Design review: an antibody Fv against an Hsp90 ATPase activator-like domain from Jannaschia

The starting design is an antibody Fv, a heavy chain (HC) and a light chain (LC), set against the Activator of Hsp90 ATPase homologue 1/2-like C-terminal domain-containing protein from Jannaschia. All structures and outcomes here are computed, not measured in the laboratory, so whether any design really binds is unknown.

Target sequence: MMQVFTVRRSRRFAQRPSRVFDAWLDPALRAQFETPEGSGMSHVTLATQEGESGEILIAPGDTEVGRMFDTIRILQPGRLAVVHGWGVFGGNPAMTMQNVFDVTPDGDGCTFTGTSQMVVLGEQPTEADVARGWDDMLDRFAGVLERTSQED

Starting design: VH: QVQLVESGGGVVQPGRSLRLSCAASGFDLSKEHMHWVRQAPGKGLEWVAVMDSYYGDTDYVDSVKGRFTISRDNSKNTLYLQMNRLRAEDTAVYYCARNDGVVHAPGIYLRLGGMDVWGQGTTVTVSS VL: DIQMTQSPSSLSASVGDRVTITCRASQGIIFFLGWYQQKPGKAPKRLIYAASNLASGVPSRFSGSGSGTEFTLTISSVQPEDFVTYYCLQTTSLPPTFGGGTKVEIK

Residues are numbered sequentially along each chain, not by an antibody scheme. In the starting model, the heavy chain covers most of the site. HC Tyr54 and HC Tyr55, in CDR-H2, lie against a target helix around Glu127, Ala131 and Arg132. The long CDR-H3 reaches apolar target residues including Met41, Ile58, Met68 and Phe89, while HC Arg111 forms a salt bridge with target Asp129. HC Glu32 in CDR-H1 pairs with target Arg132. The light chain covers the edge, with LC Ile30 and LC Phe31 near target Phe89 and CDR-L3 beside target Glu123 and Gln124.

1. The first variant combines LC Ser52 to Thr in CDR-L2 with LC Ser93 to Asp in CDR-L3. Its predicted affinity is about level with the starting design, which remains the running best. Ser52 only grazes target Thr63, whereas Thr52 hydrogen-bonds to it. Asp93 gains contact with target Glu123, but both side chains are acidic. That like charge may offset the new hydrogen bond, though the pair does not separate the two effects.

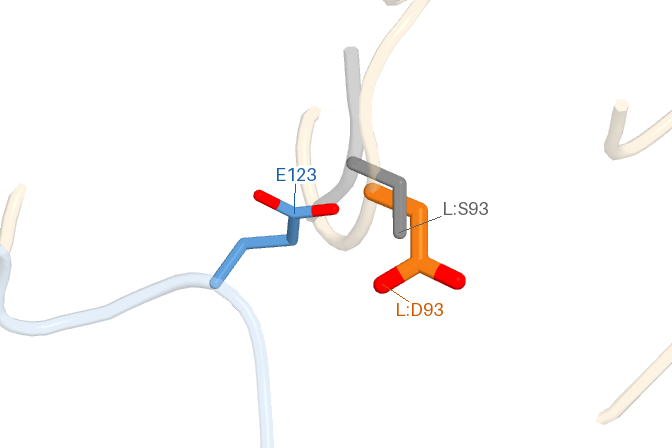
Close-up of LC Ser93 to Asp, with the old side chain in gray, the new one in orange and target Glu123 in blue. The close-ups each come from a single predicted structure, whose polar contacts are dashed; a bond that most other predictions lack is treated as absent in the text.

2. The next variant carries HC Val103 to Ile in CDR-H3 and LC Tyr49 to Arg in the framework. The modelled interface deteriorates, and the running best is unchanged. Val103 sits against target Met41 and Ile58; Ile103 has only slight contact with target Ser39 and Met41. Tyr49 lightly touches target Pro60 and Gly61, and Arg49 finds no lasting partner. HC Pro106 also loses target Ile56. Weaker apolar contact is a plausible contributor, but neither substitution is tested alone.

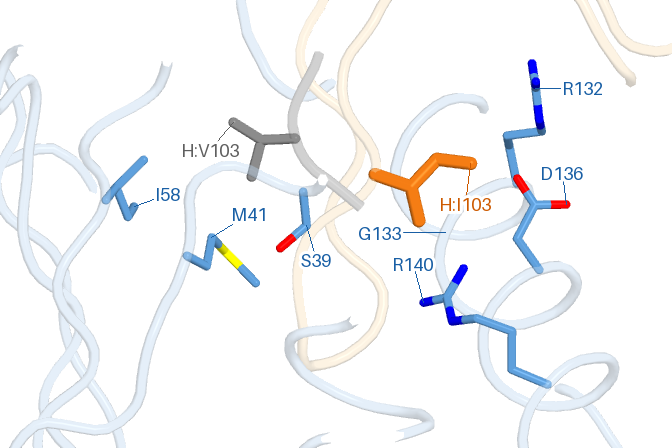
Close-up of HC Val103 to Ile, with target Ser39, Met41, Ile58, Arg132, Gly133, Asp136 and Arg140.

3. This variant makes one substitution, LC Thr92 to Tyr in CDR-L3. It outperforms its parent in silico and becomes the running best. Thr92 merely skirts target Glu123 and Gln124. Tyr92 lies against Glu123, its side chain hydrogen-bonds to the Glu123 backbone, and its own backbone hydrogen-bonds to Gln124. LC Leu94 gives up a backbone hydrogen bond to Glu123 in exchange. The larger side chain, both aromatic and polar, probably suits this edge because it can combine surface contact with hydrogen bonding.

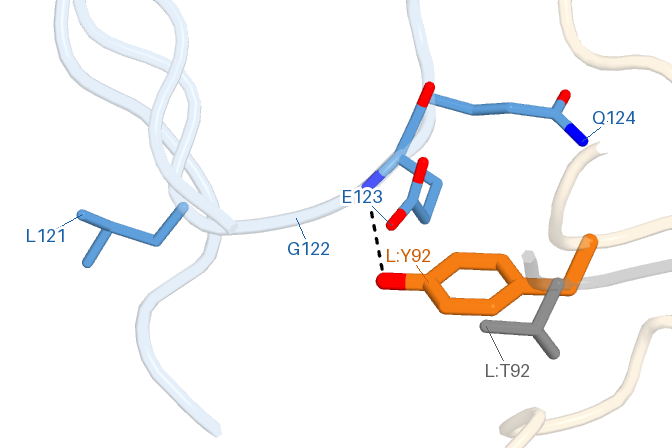
Close-up of LC Thr92 to Tyr, with target Leu121, Gly122, Glu123 and Gln124.

4. Here HC Tyr109 to His in CDR-H3 is joined by LC Phe32 to Thr in CDR-L1. The pair is disfavored by the calculation, so the running best stands. His109 keeps the contacts Tyr109 makes with target Asp129 and Arg132, including the hydrogen bond to Arg132. Thr32, by contrast, barely reaches target Gln124, where Phe32 rests firmly. The smaller side chain at LC 32 may therefore matter, but the blame cannot be assigned to one substitution.

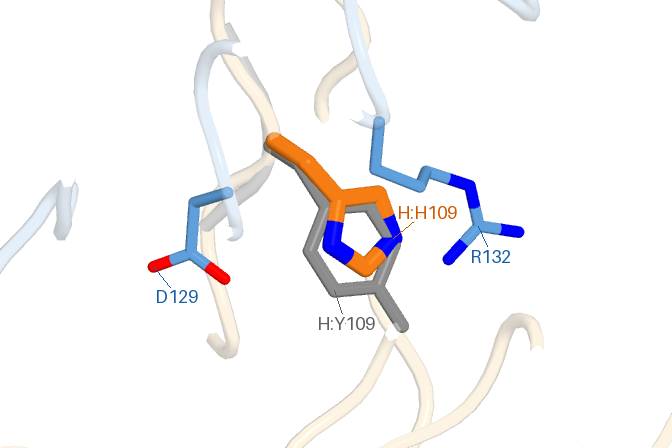
Close-up of HC Tyr109 to His, with target Asp129 and Arg132.

5. LC Ile30 to Val in CDR-L1 and LC Ser93 to Leu in CDR-L3 come together in this variant. It underperforms the running best in silico and is not carried forward. Ile30 rests on target Phe89, while the shorter Val30 has only marginal contact there. Leu93 stays against target Glu123, as Ser93 does. Lost apolar contact at Phe89 is a possible reason, although Leu93 places an apolar side chain beside an acid and could also contribute.

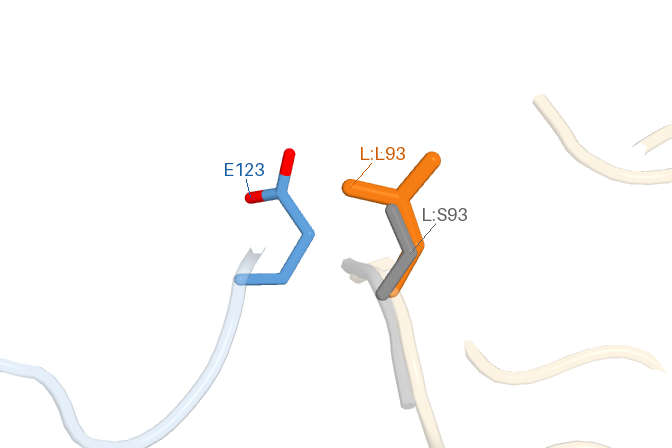
Close-up of LC Ser93 to Leu, with target Glu123.

6. The variant with HC Tyr55 to Asn in CDR-H2 and HC Ala105 to Pro in CDR-H3 is predicted to bind about as well as the running best, which is retained. Tyr55 covers target Glu127 and Ala128; Asn55 leaves Glu127 and only brushes Ala128. Pro105 keeps target Met41 and adds contact with Glu34, Ile56 and Met137. The gains at one position may balance the losses at the other, but the joint result cannot show this directly.

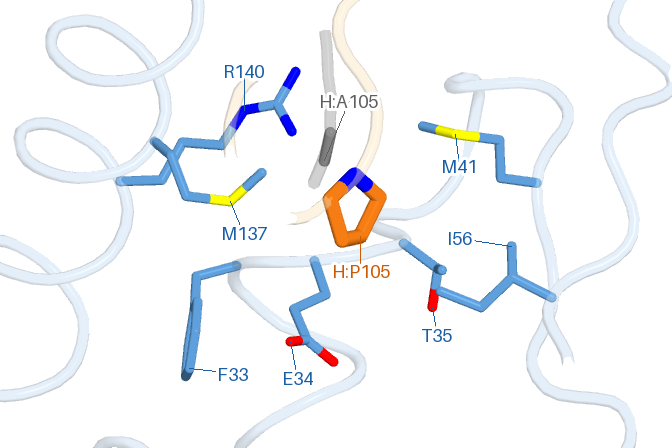
Close-up of HC Ala105 to Pro, with target Phe33, Glu34, Thr35, Met41, Ile56, Met137 and Arg140.

7. HC Tyr55 to Phe is tested on its own. The calculation finds no meaningful change, and the running best stays in place. Phe55 makes the same contacts with target Glu127 and Ala128 as Tyr55. The two side chains differ only by a hydroxyl, which appears to add little to predicted binding in this context.

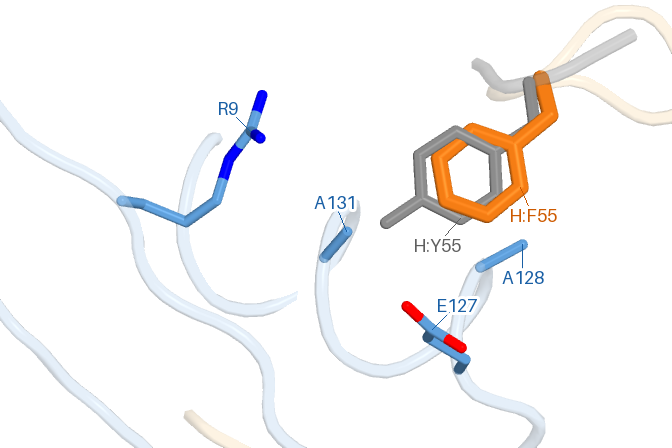
Close-up of HC Tyr55 to Phe, with target Arg9, Glu127, Ala128 and Ala131.

8. This variant pairs HC Tyr55 to Ser with LC Ser93 to Asp. Predicted affinity again holds roughly steady, with no new running best. Ser55 loses target Glu127 and retains only a faint touch on Ala128. Asp93 stays against target Glu123 despite the like charge. Hydrogen bonds from HC Arg111 to target Gln124 and from LC Ser52 to target Thr63 also disappear. These losses would suggest a weaker interface, so the contacts do not explain the level result.

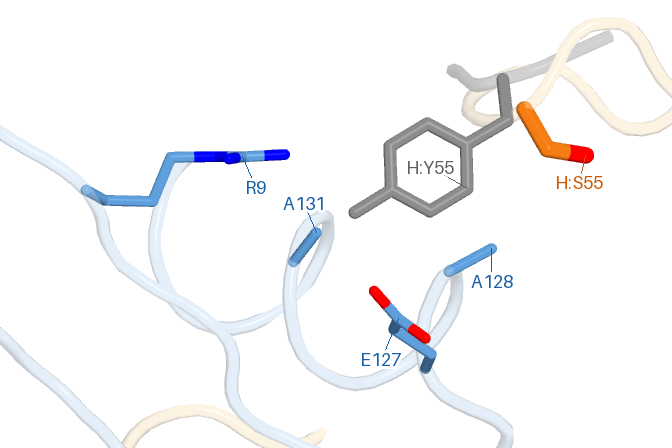
Close-up of HC Tyr55 to Ser, with target Arg9, Glu127, Ala128 and Ala131.

9. LC Phe31 to Tyr, in CDR-L1, is the sole substitution here. The variant matches the running best in silico and does not replace it. Phe31 contacts target Val65 and Gly90; Tyr31 keeps Val65 but loses Gly90. Retaining an aromatic ring against Val65 may be enough to preserve the prediction, since the added hydroxyl gains no recorded partner.

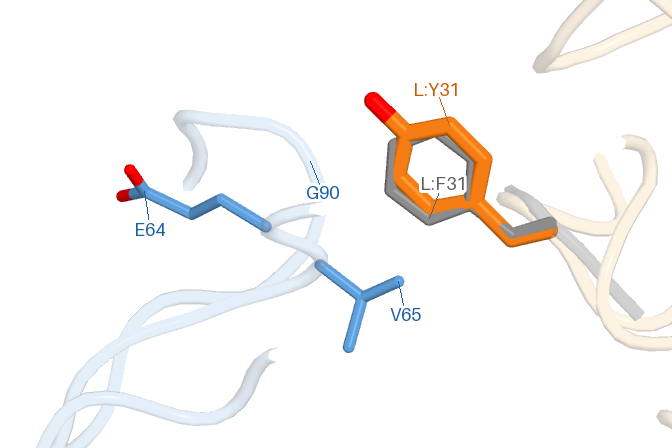
Close-up of LC Phe31 to Tyr, with target Glu64, Val65 and Gly90.

10. HC Tyr54 to Phe in CDR-H2 is combined with HC Tyr109 to Ile in CDR-H3. The modelled interface improves, and this variant becomes the running best. Tyr54 lies on target Arg132 and Asp135; Phe54 shifts to Arg9, Ala128 and Ala131. Ile109 gives up the hydrogen bond to target Arg132 but stays against Arg132 and Asp129 and adds Gly133. Better apolar contact with the helix is a likely contributor, though credit belongs to the pair.

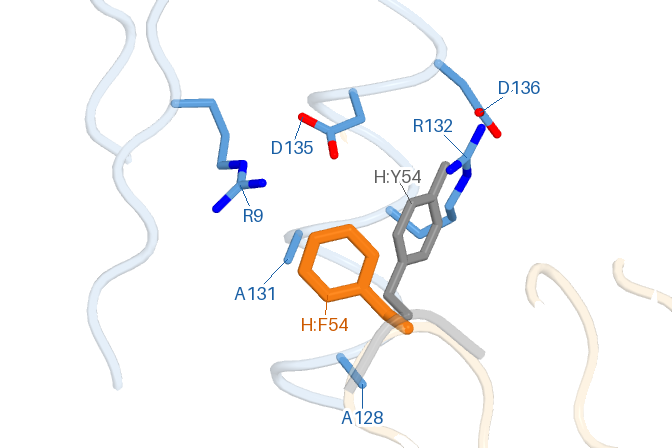
Close-up of HC Tyr54 to Phe, with target Arg9, Ala128, Ala131, Arg132, Asp135 and Asp136.

11. HC Ser53 to His in CDR-H2 and LC Ser93 to Tyr in CDR-L3 form the next variant. Together they are predicted to weaken binding, and the running best is kept. Ser53 sits lightly beside target Ala128 and Asp129. His53 packs against both and Arg132, with a hydrogen bond to the Ala128 backbone. Tyr93 remains on target Glu123. More contacts accompany a poorer prediction, so the contact pattern leaves the result unexplained.

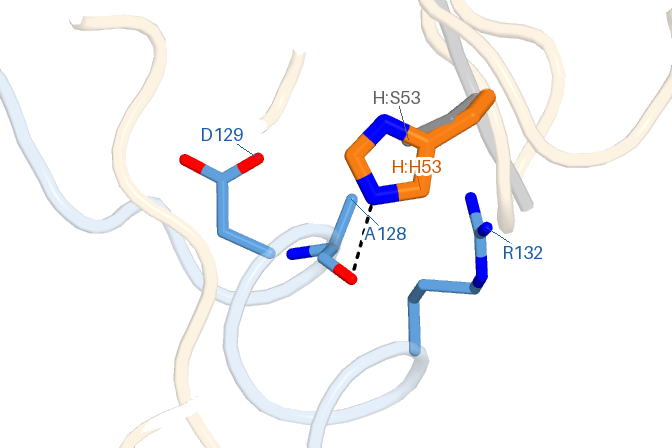
Close-up of HC Ser53 to His, with target Ala128, Asp129 and Arg132.

12. HC Gly107 to His, in CDR-H3, is examined alone. Its predicted affinity is nearly the same as the running best, which remains the parent. Gly107 lies close to several target helix residues without firm contact. His107 packs on target Trp134 and Met137 and hydrogen-bonds to Ser116. Meanwhile, HC Val103 loses Ile58 and HC Ile109 loses Asp129. The new contacts may simply be paid for by those lost nearby.

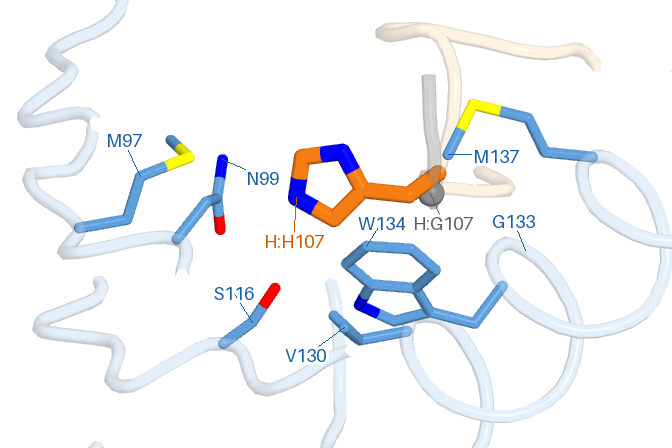
Close-up of HC Gly107 to His, with target Met97, Asn99, Ser116, Val130, Gly133, Trp134 and Met137.

13. This variant places HC Gly107 to Thr alongside LC Ser93 to Asp. Predicted binding falls by a large margin, and the running best is untouched. Thr107 gains target Trp134, but Asp93 leaves Glu123 for target Met1. LC Tyr92 loses its contact with Glu123 and its hydrogen bonds to Glu123 and Gln124. Loss of this light-chain anchor fits the large decline; which substitution causes it remains unresolved.

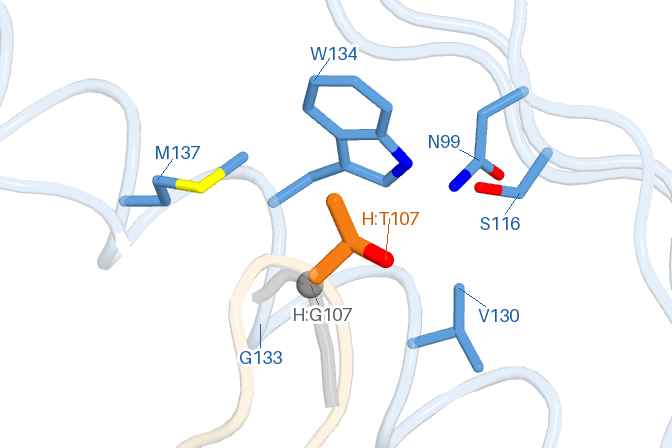
Close-up of HC Gly107 to Thr, with target Asn99, Ser116, Val130, Gly133, Trp134 and Met137.

14. Two CDR-H3 substitutions, HC His104 to Asn and HC Pro106 to Ala, are made together. The combination is favored by the calculation and becomes the running best. Asn104 preserves the backbone hydrogen bond with target Ser39 and adds one to Asp136. Pro106 rests on target Glu34 and Ile56; Ala106 exchanges those contacts for a backbone hydrogen bond with Glu34. The added polar contacts may underlie the gain, but the two substitutions are not separated.

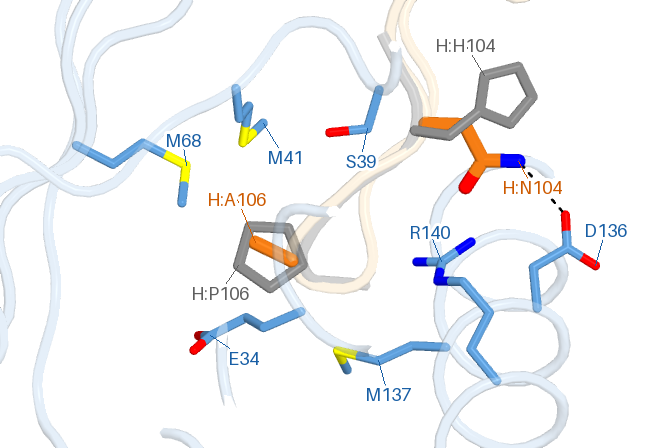
Close-up of HC Pro106 to Ala and HC His104 to Asn, with target Glu34, Ser39, Met41, Met68, Asp136, Met137 and Arg140.

15. LC Asn53 to Ile, in CDR-L2, is the only substitution in this variant. The prediction barely moves, so the running best carries on. Asn53 hydrogen-bonds to the target Pro60 backbone and to Thr63. Ile53 cannot form those side-chain bonds, but packs against the same two residues. Apolar contact may compensate for the lost polar contact here.

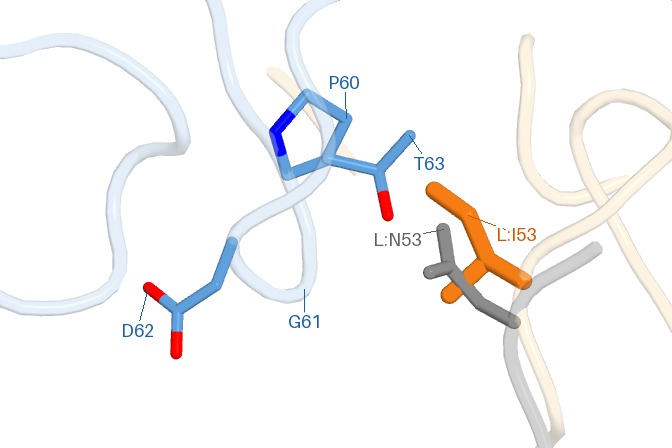
Close-up of LC Asn53 to Ile, with target Pro60, Gly61, Asp62 and Thr63.

16. LC Tyr92 to Pro is also tested singly. Predicted affinity decreases, and the variant is set aside. Tyr92 packs on target Glu123 and Gln124 and makes hydrogen bonds to both. Pro92 keeps only the packing on Gln124. Proline has neither a side-chain hydroxyl nor a backbone NH, which plausibly explains why it cannot replace tyrosine at this position.

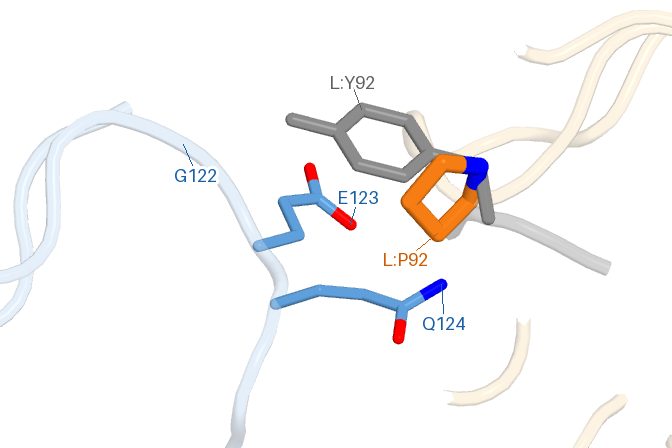
Close-up of LC Tyr92 to Pro, with target Gly122, Glu123 and Gln124.

The best design overall is the variant from paragraph 14. It combines LC Tyr92, HC Phe54, HC Ile109, HC Asn104 and HC Ala106, and its predicted binding is far better than that of the starting design.

Final design: VH: QVQLVESGGGVVQPGRSLRLSCAASGFDLSKEHMHWVRQAPGKGLEWVAVMDSFYGDTDYVDSVKGRFTISRDNSKNTLYLQMNRLRAEDTAVYYCARNDGVVNAAGIILRLGGMDVWGQGTTVTVSS VL: DIQMTQSPSSLSASVGDRVTITCRASQGIIFFLGWYQQKPGKAPKRLIYAASNLASGVPSRFSGSGSGTEFTLTISSVQPEDFVTYYCLQTYSLPPTFGGGTKVEIK

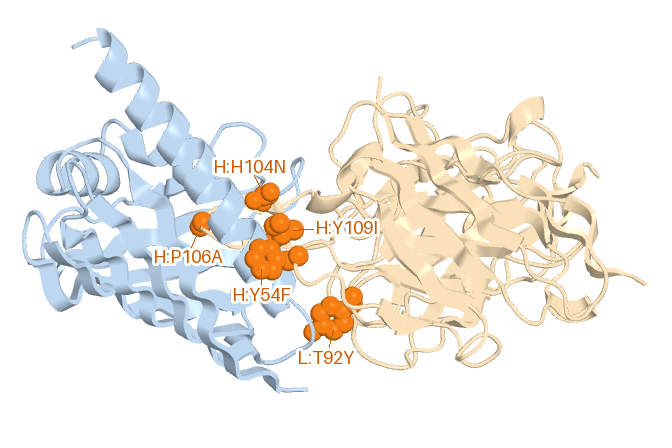
The whole final complex, with the target in pale blue, the binder in pale orange and the side chains that differ from the start shown as orange spheres.

What this target wants, according to the predictions, is an apolar heavy-chain core with selected polar contacts around it. At HC 54, an aromatic, apolar side chain suits the helix surface near target Ala128 and Ala131. An aliphatic residue at HC 109 fits beside Asp129, Arg132 and Gly133, although its benefit is known only together with Phe54. HC Val103 fills the area around Met41 and Ile58. Asn104 and Ala106 are favored as a pair, with hydrogen bonds to Asp136 and Glu34. HC Arg111 supplies a positive charge opposite Asp129, but no variant tests it.

On the light chain, position 92 has the clearest evidence: tyrosine improves the prediction over threonine, and proline worsens it. An aromatic residue serves at LC 31, and LC 53 accepts either polar Asn or apolar Ile. HC 55 tolerates Phe alone, and Asn or Ser in combination, so its side chain seems less critical.

The predictions favor keeping LC Tyr92 and its contacts with Glu123 and Gln124. They give no reason to replace LC Ser93: Asp, Leu and Tyr there never accompany a gain, though each is tested only in combination. Caution also suits HC 107, where His is neutral but Thr appears in the variant with the steepest decline. Extra contacts alone are a poor guide, as the His53 and Tyr93 pair shows.